An asparagine in a loop of the target, phytanoyl-CoA dioxygenase from Burkholderiales, is where the starting antibody's heavy chain brings backbone hydrogen bonds and aromatic rings together.

Target sequence: MLAPAHLQALDAALGAAPENSRRMLQLGWCRELAEEVRMQLVAGGLISADYVAVQCTYFEKSRDHNWLVALHQDLSIPVKARIDHASLSGWSEKDGALFVQPPVAVLEQLLALRLHIDACGPEDGALKVIPGSHLNGRLGENDKALAKAGAEAVLCPVAQGAGMAMRPLLLHASSKATGSSRRRVLHFLFGPPALPFGLEWA

Starting antibody Fv: VH: EVTLKESGPALVKPTQTLTLTCTFSGFSSSAAIGRLGWIRQPPGKALEWLANIYWSDRKYYNPSLKNRLTISKDTSKNQVVLTMTNMDPVDTATYYCARLPSSDRDVWGQGTMVTVSS VL: DIQMTQSPSSLSASVGDRVTITCLASEDVFLILAWYQQKPGKAPKLLIYANSKLQSGVPSRFSGSGSGTDYTLTISSLQPEDFATYYCQQYMSERLTFGGGTKVEIK

A model of the two together, with the target as the first chain:
């Protein structure tokens, strides 16, 4: 949760209207914010005290940028260097950072927190999730279609300055906004300080 | 409340095929089922994992038994089925159905004892 | 496959004792390890997942520690209800493996 003074400083920091970015942790104010979020998550028992912020992605949805994101899982993590290992796949480079798809067991240790700078009500294109879907490991396109057809998606409205914790493997999508509000989101990823197979966080 | 209940024969003759059924209930949706599996425990011995099946139908088997095991599901009946061929007296054990480990909670059935003897 | 070697296979202890049980993995399981308690005639019960996270309702006298291939379950002050058999289990692989178990008996 963000304090009012923190929201005001954040508005000023974002005043340059940044594009979507996966490299927000390069900014000092974002690293400070990530540490405050981390401390709240530790206090809430959601992550252990040794967890670190490993990524922050900024995105914004508004009437002028009203996009839909199909149902998906977050499968990639940012790493420092390539490692050749049979358990690793899906190497890619995004925004100058290297990403890999690790084993399901590694993804299951991670926690994302979507921090809402603006309130996101039911009509503002709130996140839709399929509850419990994070327990199914990695899902193919047919599995996602069956989940959408056979499960009740839940709309997740979030108050201004509030956060939504979610697992990377949770099936989620964005809905189309029908309201007029601006939606700025900082999506933090937290994980243990070390990775297997000789990998290091970016 | 999520529950798992094993059913099947208490006695099987050597060489016969064992079929065990796990009936589950109490999941909030089919997408929340996750992975279910079978574990056995011979009397006085350690737990041994046999097989898992995900809701998505991906299957994994204990490699030492893989030629003898088949796991399947029927979500319309809320069931997971294990078939194990060519039973031998050493396969005498309690067989458990379980939702195997996730980040937050496991669920186990009470187990069913299967004796393999002439 | 990842093999789990658990020791000791049994131990005797008194109420109030500190008990440690070790589990060695044949390869790095990277904290993706669970501990179970099993009482006679009952199904196993999850105590600890992800090496160090207590399952809801588990007393704080239980703790998990370790890293890499070496893991430890500690009971800081043994209680009468803690006499049971304990198993470690790795779930780093989709092919799950249990340790051989440690029977904790009253002295």
């Amino acid at each position: 949760m963000l304090a009012p003074a923190h929201l005001q400083a954040l508005d000023a920091a974002l005043g340059a209207a940044p594009e979507n970015s996966r490299r927000m942790l390069q900014l000092g104010w974002c690293r400070e914010l990530a540490e405050e979020v981390r401390m709240q998550l530790v206090a809430g028992g959601l992550i252990s005290a040794d967890y670190v912020a490993v990524q922050c992605t900024y995105f914004e949805k508004s009437r002028d940028h009203n996009w839909l994101v199909a149902l998906h899982q977050d499968l990639s993590i940012p790493v420092k260097a390539r490692i050749d290992h049979a358990s690793l796949s899906g190497w890619s480079e995004k925004d100058g950072a290297l990403f890999v798809q690790p084993p399901v067991a590694v993804l299951e240790q991670l926690l994302a927190l979507r921090l809402h700078i603006d309130a996101c009500g039911p009509e503002d294109g709130a996140l839709k999730v399929i509850p419990g879907s994070h327990l199914n490991g990695r899902l193919g396109e047919n599995d996602k279609a069956l989940a959408k057809a056979g499960a009740e998606a839940v709309l997740c409205p979030v108050a201004q300055g509030a956060g939504m914790a979610m697992r990377p493997l949770l099936l989620h999508a964005s809905s189309k906004a029908t309201g007029s509000s601006r939606r700025r989101v900082l999506h933090f990823l937290f994980g243990p300080p070390a990775l297997p197979f000789g990998l290091e966080w970016a | 409340e999520v529950t798992l209940k094993e059913s099947g024969p208490a006695l099987v003759k050597p060489t016969q095929t064992l079929t065990l059924t796990c009936t589950f209930s109490g999941f909030s949706s089919s997408a929340a089922i996750g992975r279910l599996g079978w574990i056995r425990q011979p009397p006085g011995k350690a737990l041994e994992w046999l097989a898992n099946i995900y809701w998505s139908d991906r299957k994994y088997y204990n490699p030492s038994l893989k030629n003898r095991l088949t796991i399947s599901k029927d979500t319309s009946k809320n069931q997971v089925v294990l078939t194990m061929t060519n039973m031998d007296p050493v396969d005498t054990a309690t067989y458990y159905c379980a939702r195997l480990p996730s980040s937050d909670r496991d669920v186990w059935g009470q187990g069913t004892m299967v004796t393999v003897s002439s | 496959d990842i093999q789990m070697t658990q020791s000791p296979s049994s131990l005797s202890a008194s109420v109030g004792d500190r008990v440690t049980i070790t589990c060695l993995a044949s390869e790095d399981v990277f904290l993706i390890l669970a501990w179970y308690q099993q009482k006679p005639g009952k199904a196993p019960k999850l105590l600890i997942y992800a090496n160090s996270k207590l399952q809801s309702g588990v007393p704080s006298r239980f703790s998990g520690s370790g890293s890499g291939t070496d893991y430890t379950l500690t009971i800081s002050s043994l209680q009468p209800e803690d006499f049971a058999t304990y198993y470690c289990q790795q779930y780093m692989s989709e092919r799950l493996t249990f340790g051989g178990g440690t029977k904790v008996e009253i002295k």

Every structure and binding effect here is a computed prediction, with no experiment behind it. Numbering runs sequentially along each chain. Binder residues are marked heavy or light, and all others belong to the target.

That asparagine, Asn136, hydrogen-bonds to the backbone of heavy Ala31 and Gly34 and lies against heavy Tyr54 and Trp55. The light chain meets the helix around Ala105 and the loop from Pro192 to Phe197. Each mutant is made from the running best, initially the starting design, and only improvements are kept.

Problem: Does light Ile32 to Gln hurt binding?

Solution: Yes, it is predicted to hurt. This CDR-L1 isoleucine rests on the helix at Ala105, Val106 and Gln109. Glutamine cannot be placed reliably, so its contacts are unknown, but a longer, flexible side chain may suit this surface poorly.

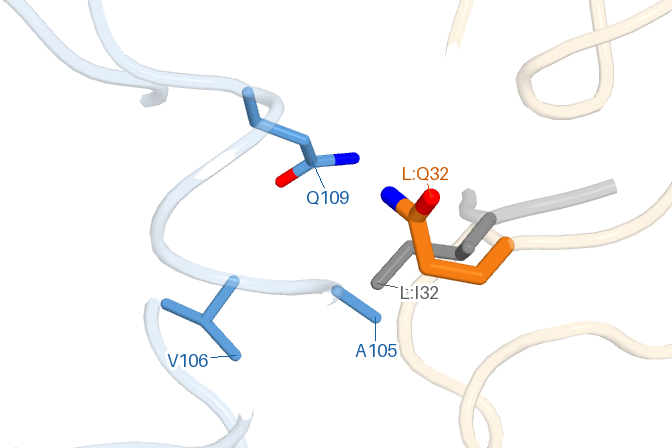
Light Ile32 (gray) to Gln (orange), with target Ala105, Val106 and Gln109 in blue. Each close-up shows one of several predicted models, with close polar atoms joined by dashes; the description keeps to bonds found in a majority of the models.

Problem: Is the heavy Ser28 to Pro mutant worse at binding than the running best?

Solution: No, it is computed to be about equivalent. Neither residue keeps a steady contact with the target, and CDR-H1 seems to tolerate proline's rigidity here without profiting from it.

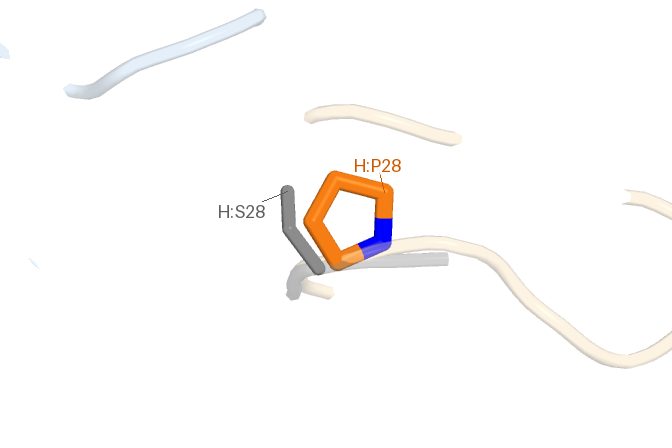
Heavy Ser28 to Pro, with no target residue near enough to draw.

Problem: Would light Phe30 to Asp compromise the binder's hold?

Solution: Yes, the modelled hold is far weaker. The CDR-L1 ring lies against Pro192, Ala194, Leu195 and Pro196, whereas aspartate's position is uncertain. A small, charged group is probably a poor cover for this nonpolar loop.

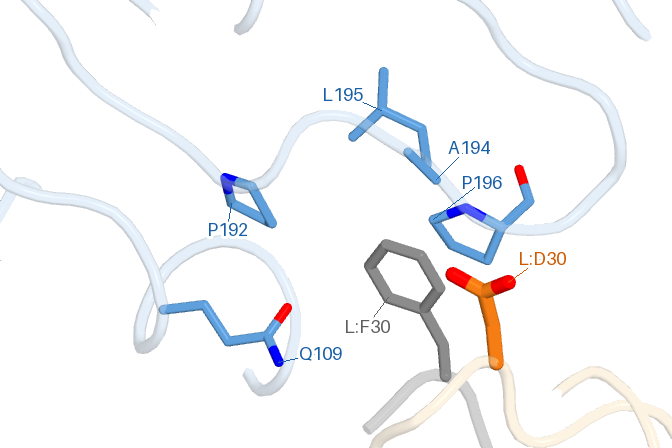
Light Phe30 to Asp, with target Gln109, Pro192, Ala194, Leu195 and Pro196.

Problem: Would the antibody bind better or worse after heavy Ser56 to Ile?

Solution: Neither, predicted binding is similar. In CDR-H2, serine touches Asp143, and isoleucine also reaches Asn136 and Leu139. Heavy Arg58 gains a salt bridge to Asp143, but heavy Gly34 loses its hydrogen bond to Asn136, so gains and losses may cancel.

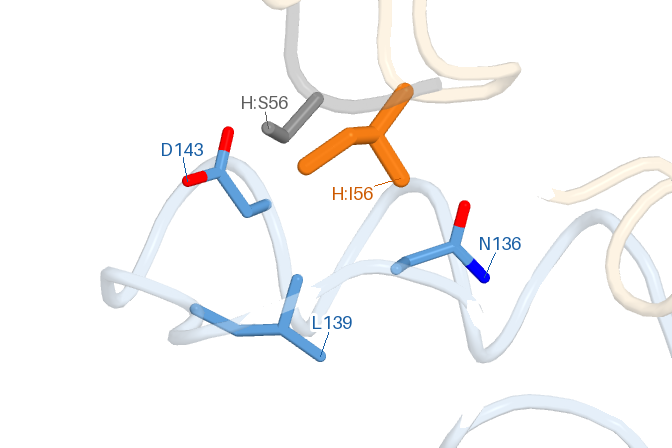
Heavy Ser56 to Ile, with target Asn136, Leu139 and Asp143.

Problem: Imagine a mutant that differs from the running best only by heavy Ala31 to Ile. How would its affinity compare?

Solution: Its predicted affinity is higher, and it becomes the running best. Isoleucine keeps the backbone hydrogen bond to Asn136 and adds packing against Ile130 and Ser133, while heavy Trp55 picks up Leu139 and Asp143. Filling this space with a larger nonpolar group apparently outweighs losing the heavy Gly34 bond to Asn136 and the light Ile32 contact with Val106.

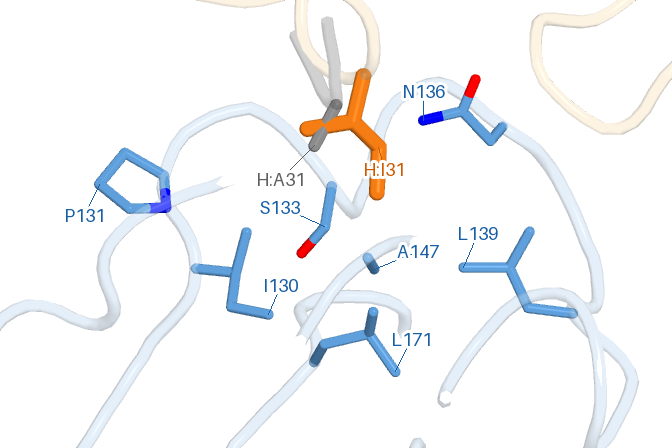
Heavy Ala31 to Ile, with target residues including Ile130, Ser133 and Asn136.

Problem: Suppose heavy Gly34 to Thr is introduced. Would that be an upgrade for binding?

Solution: No, a predicted downgrade. This CDR-H1 glycine only grazes Leu135 and Asn136. Threonine presses on both and hydrogen-bonds to Asn136, and heavy Arg35 gains a salt bridge to Glu108 and a hydrogen bond to the Leu135 backbone. These gains do not explain the decline; perhaps the loop needs glycine's flexibility.

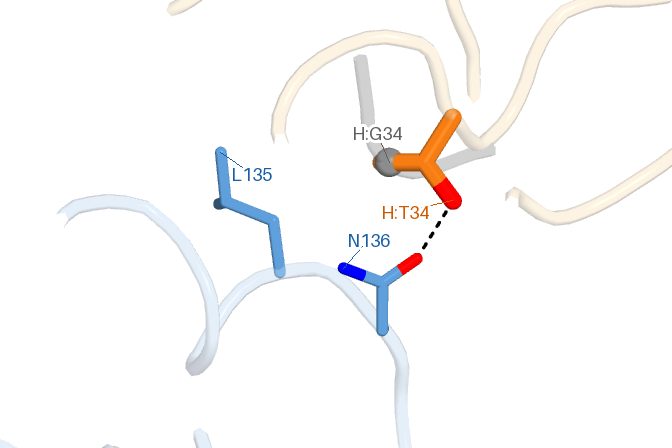
Heavy Gly34 to Thr, with target Leu135 and Asn136.

Problem: Does heavy Trp55 to Ile hurt binding?

Solution: Yes, predicted binding suffers badly. The CDR-H2 tryptophan spans Leu139 and the helical residues Asp143, Leu146 and Ala147, while isoleucine reaches only Asn136. New contact between heavy Arg58 and Arg138 seems small compensation for losing the broad indole surface.

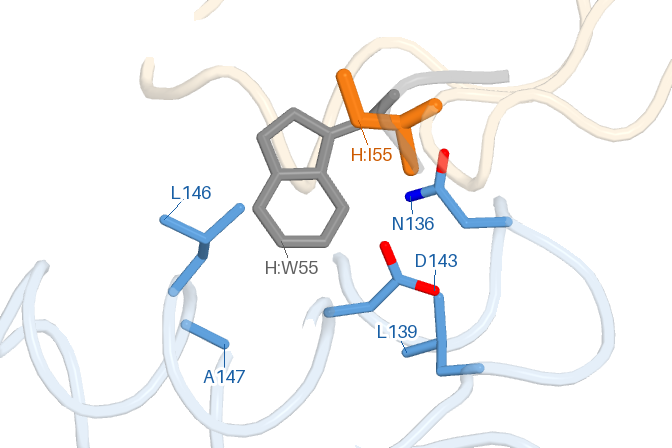
Heavy Trp55 to Ile, with target Asn136, Leu139, Asp143, Leu146 and Ala147.

Problem: Is the light Glu94 to Tyr mutant worse at binding than the running best?

Solution: Yes, it is computed to be far worse. Glutamate in CDR-L3 merely brushes Val104, and tyrosine settles against it. The contacts leave the drop unexplained, although the added bulk or lost charge could matter.

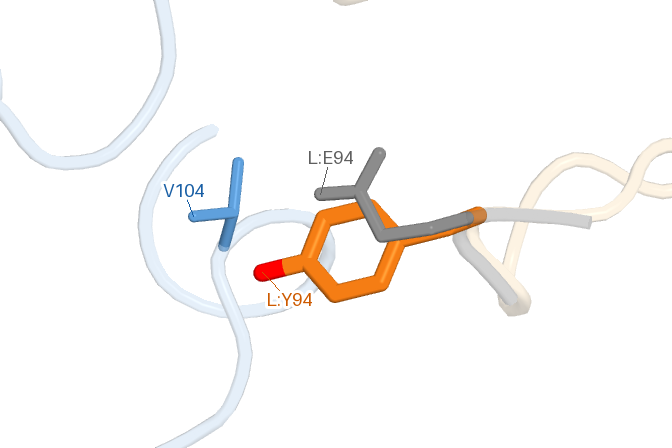
Light Glu94 to Tyr, with target Val104.

Problem: Would heavy Arg58 to Lys loosen the hold on the target?

Solution: Unlikely; the hold is expected to stay about the same. Both side chains hydrogen-bond from CDR-H2 to the backbone of Arg138, suggesting that either long, positive donor can serve. Arginine stays.

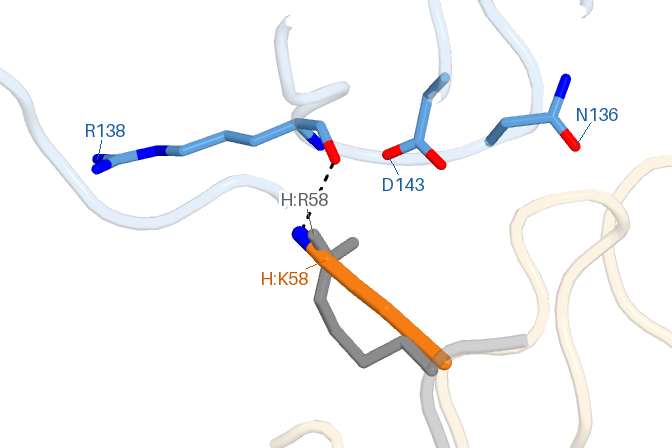
Heavy Arg58 to Lys, with target Asn136, Arg138 and Asp143.

Problem: Would binding be better or worse after heavy Ser56 to Val?

Solution: Neither, it is modelled as similar. Serine now only skims Leu139 and Asp143, while valine sits against both and Asn136. Heavy Arg58 gains a salt bridge to Asp143 and heavy Ile31 reaches Ala147, but heavy Trp55 loses Leu139 and Asp143. Valine may largely take over surface that was already covered.

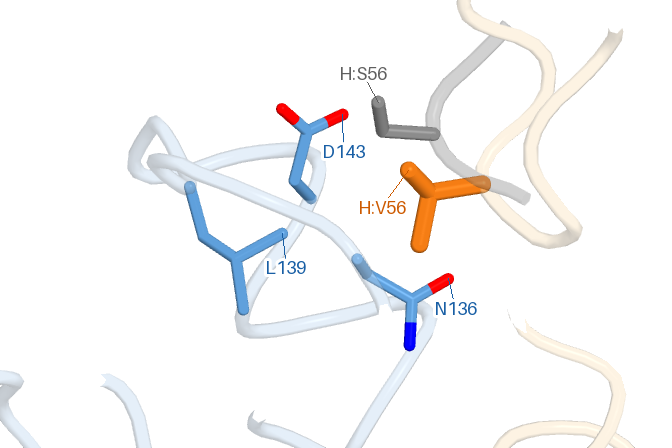
Heavy Ser56 to Val, with target Asn136, Leu139 and Asp143.

Problem: Imagine the running best altered only by light Ile32 to Thr. How would its affinity compare?

Solution: Computed affinity is higher, and the mutation is carried forward. Threonine keeps isoleucine's contacts with Ala105 and Gln109, while light Phe30 gains Gln109 and light Leu31 gains Pro192. Unlike glutamine, threonine is short and preserves isoleucine's branch at the beta carbon, which may let its neighbours settle closer.

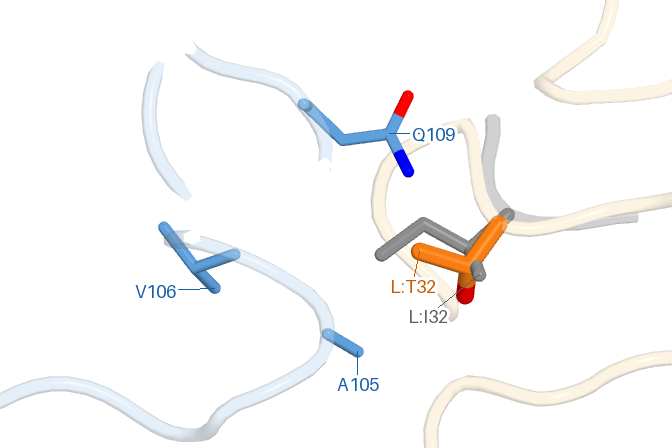
Light Ile32 to Thr, with target Ala105, Val106 and Gln109.

Problem: Suppose the mutation is heavy Gly34 to Arg. Is that an upgrade for binding?

Solution: No, a large predicted downgrade. Where glycine lightly touches Leu135 and Asn136, arginine leans on Leu135, and heavy Trp55 trades its packing on Asn136 for a backbone hydrogen bond. Together with the threonine mutant, this suggests that the position needs glycine's small size or backbone freedom.

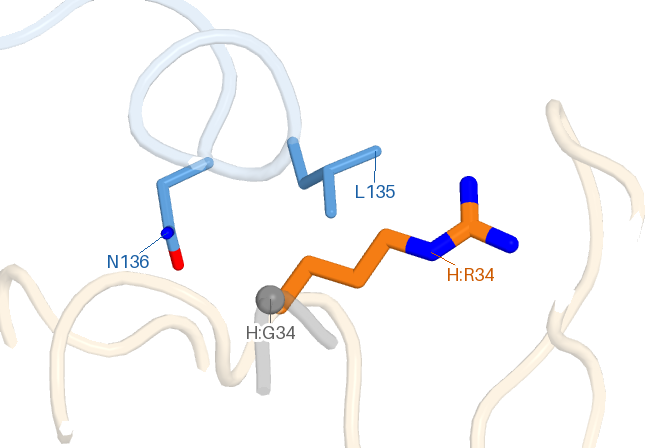
Heavy Gly34 to Arg, with target Leu135 and Asn136.

Problem: Does heavy Ile31 to Leu hurt binding?

Solution: Yes, modelled binding weakens. Leucine retains the backbone hydrogen bond to Asn136 but contacts Ala147 instead of Ile130 and Ser133, and heavy Trp55 loses its packing on Asn136. Since the two side chains are isomers, shape is the likely cause.

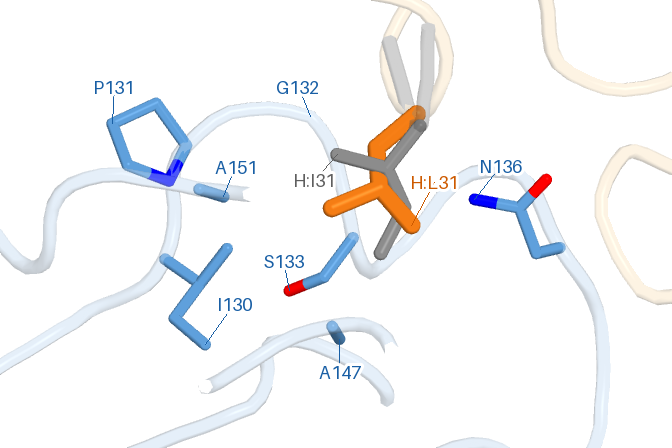
Heavy Ile31 to Leu, with target residues including Ile130, Ser133, Asn136 and Ala147.

Problem: Is the light Leu31 to Ile mutant worse at binding than the running best?

Solution: No, it is predicted to be better, and it is kept. Isoleucine retains leucine's contact with Pro192 and adds Gln109. Light Asp28 now meets Phe197 and hydrogen-bonds to its backbone, light Met92 gains contact with Val106, and light Lys53 is no longer near the similarly charged Arg167. Branching nearer the backbone may seat CDR-L1 better between helix and loop.

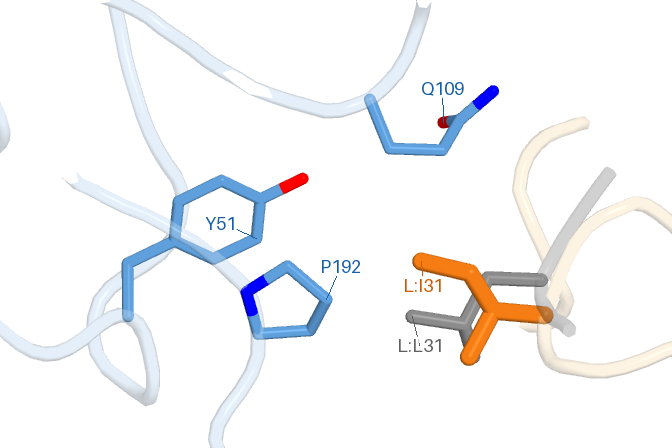
Light Leu31 to Ile, with target Tyr51, Gln109 and Pro192.

The overall best design combines heavy Ala31 to Ile, light Ile32 to Thr and light Leu31 to Ile. It is predicted to bind far better than the start, and its interface is modelled with confidence.

Final sequences: VH: EVTLKESGPALVKPTQTLTLTCTFSGFSSSIAIGRLGWIRQPPGKALEWLANIYWSDRKYYNPSLKNRLTISKDTSKNQVVLTMTNMDPVDTATYYCARLPSSDRDVWGQGTMVTVSS VL: DIQMTQSPSSLSASVGDRVTITCLASEDVFITLAWYQQKPGKAPKLLIYANSKLQSGVPSRFSGSGSGTDYTLTISSLQPEDFATYYCQQYMSERLTFGGGTKVEIK

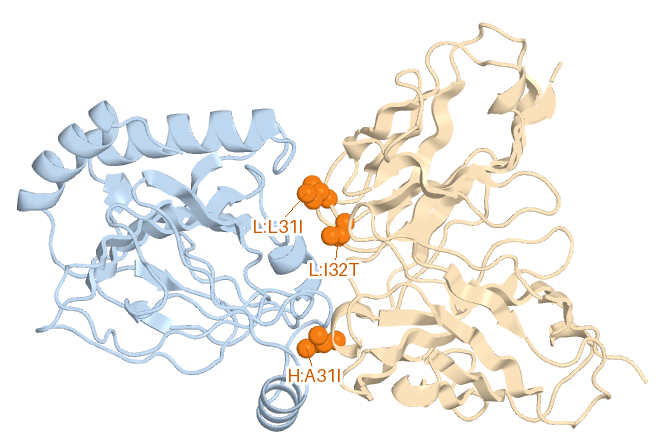
The final complex, with the target pale blue, the binder pale orange and the mutated side chains as orange spheres.

For this target, the predictions favor large aromatic side chains on two patches: heavy Trp55 across Asn136, Leu139 and the helix around Leu146, and light Phe30 against the proline-rich loop. Beside them, they favor beta-branched residues, with heavy Ile31 on Ile130 and Ser133, light Ile31 bridging Gln109 and Pro192, and the smaller light Thr32 on Ala105 and Gln109.

The favored design also has hydrogen bonds from the heavy Ile31 backbone to Asn136 and from heavy position 58, where arginine or lysine serves, to the Arg138 backbone. Heavy positions 28 and 56 tolerate the mutations tried without benefit. The predictions argue against replacing either aromatic with a smaller residue, enlarging heavy Gly34, or placing leucine at heavy 31, glutamine at light 32 or tyrosine at light 94, even where the mutation adds contacts.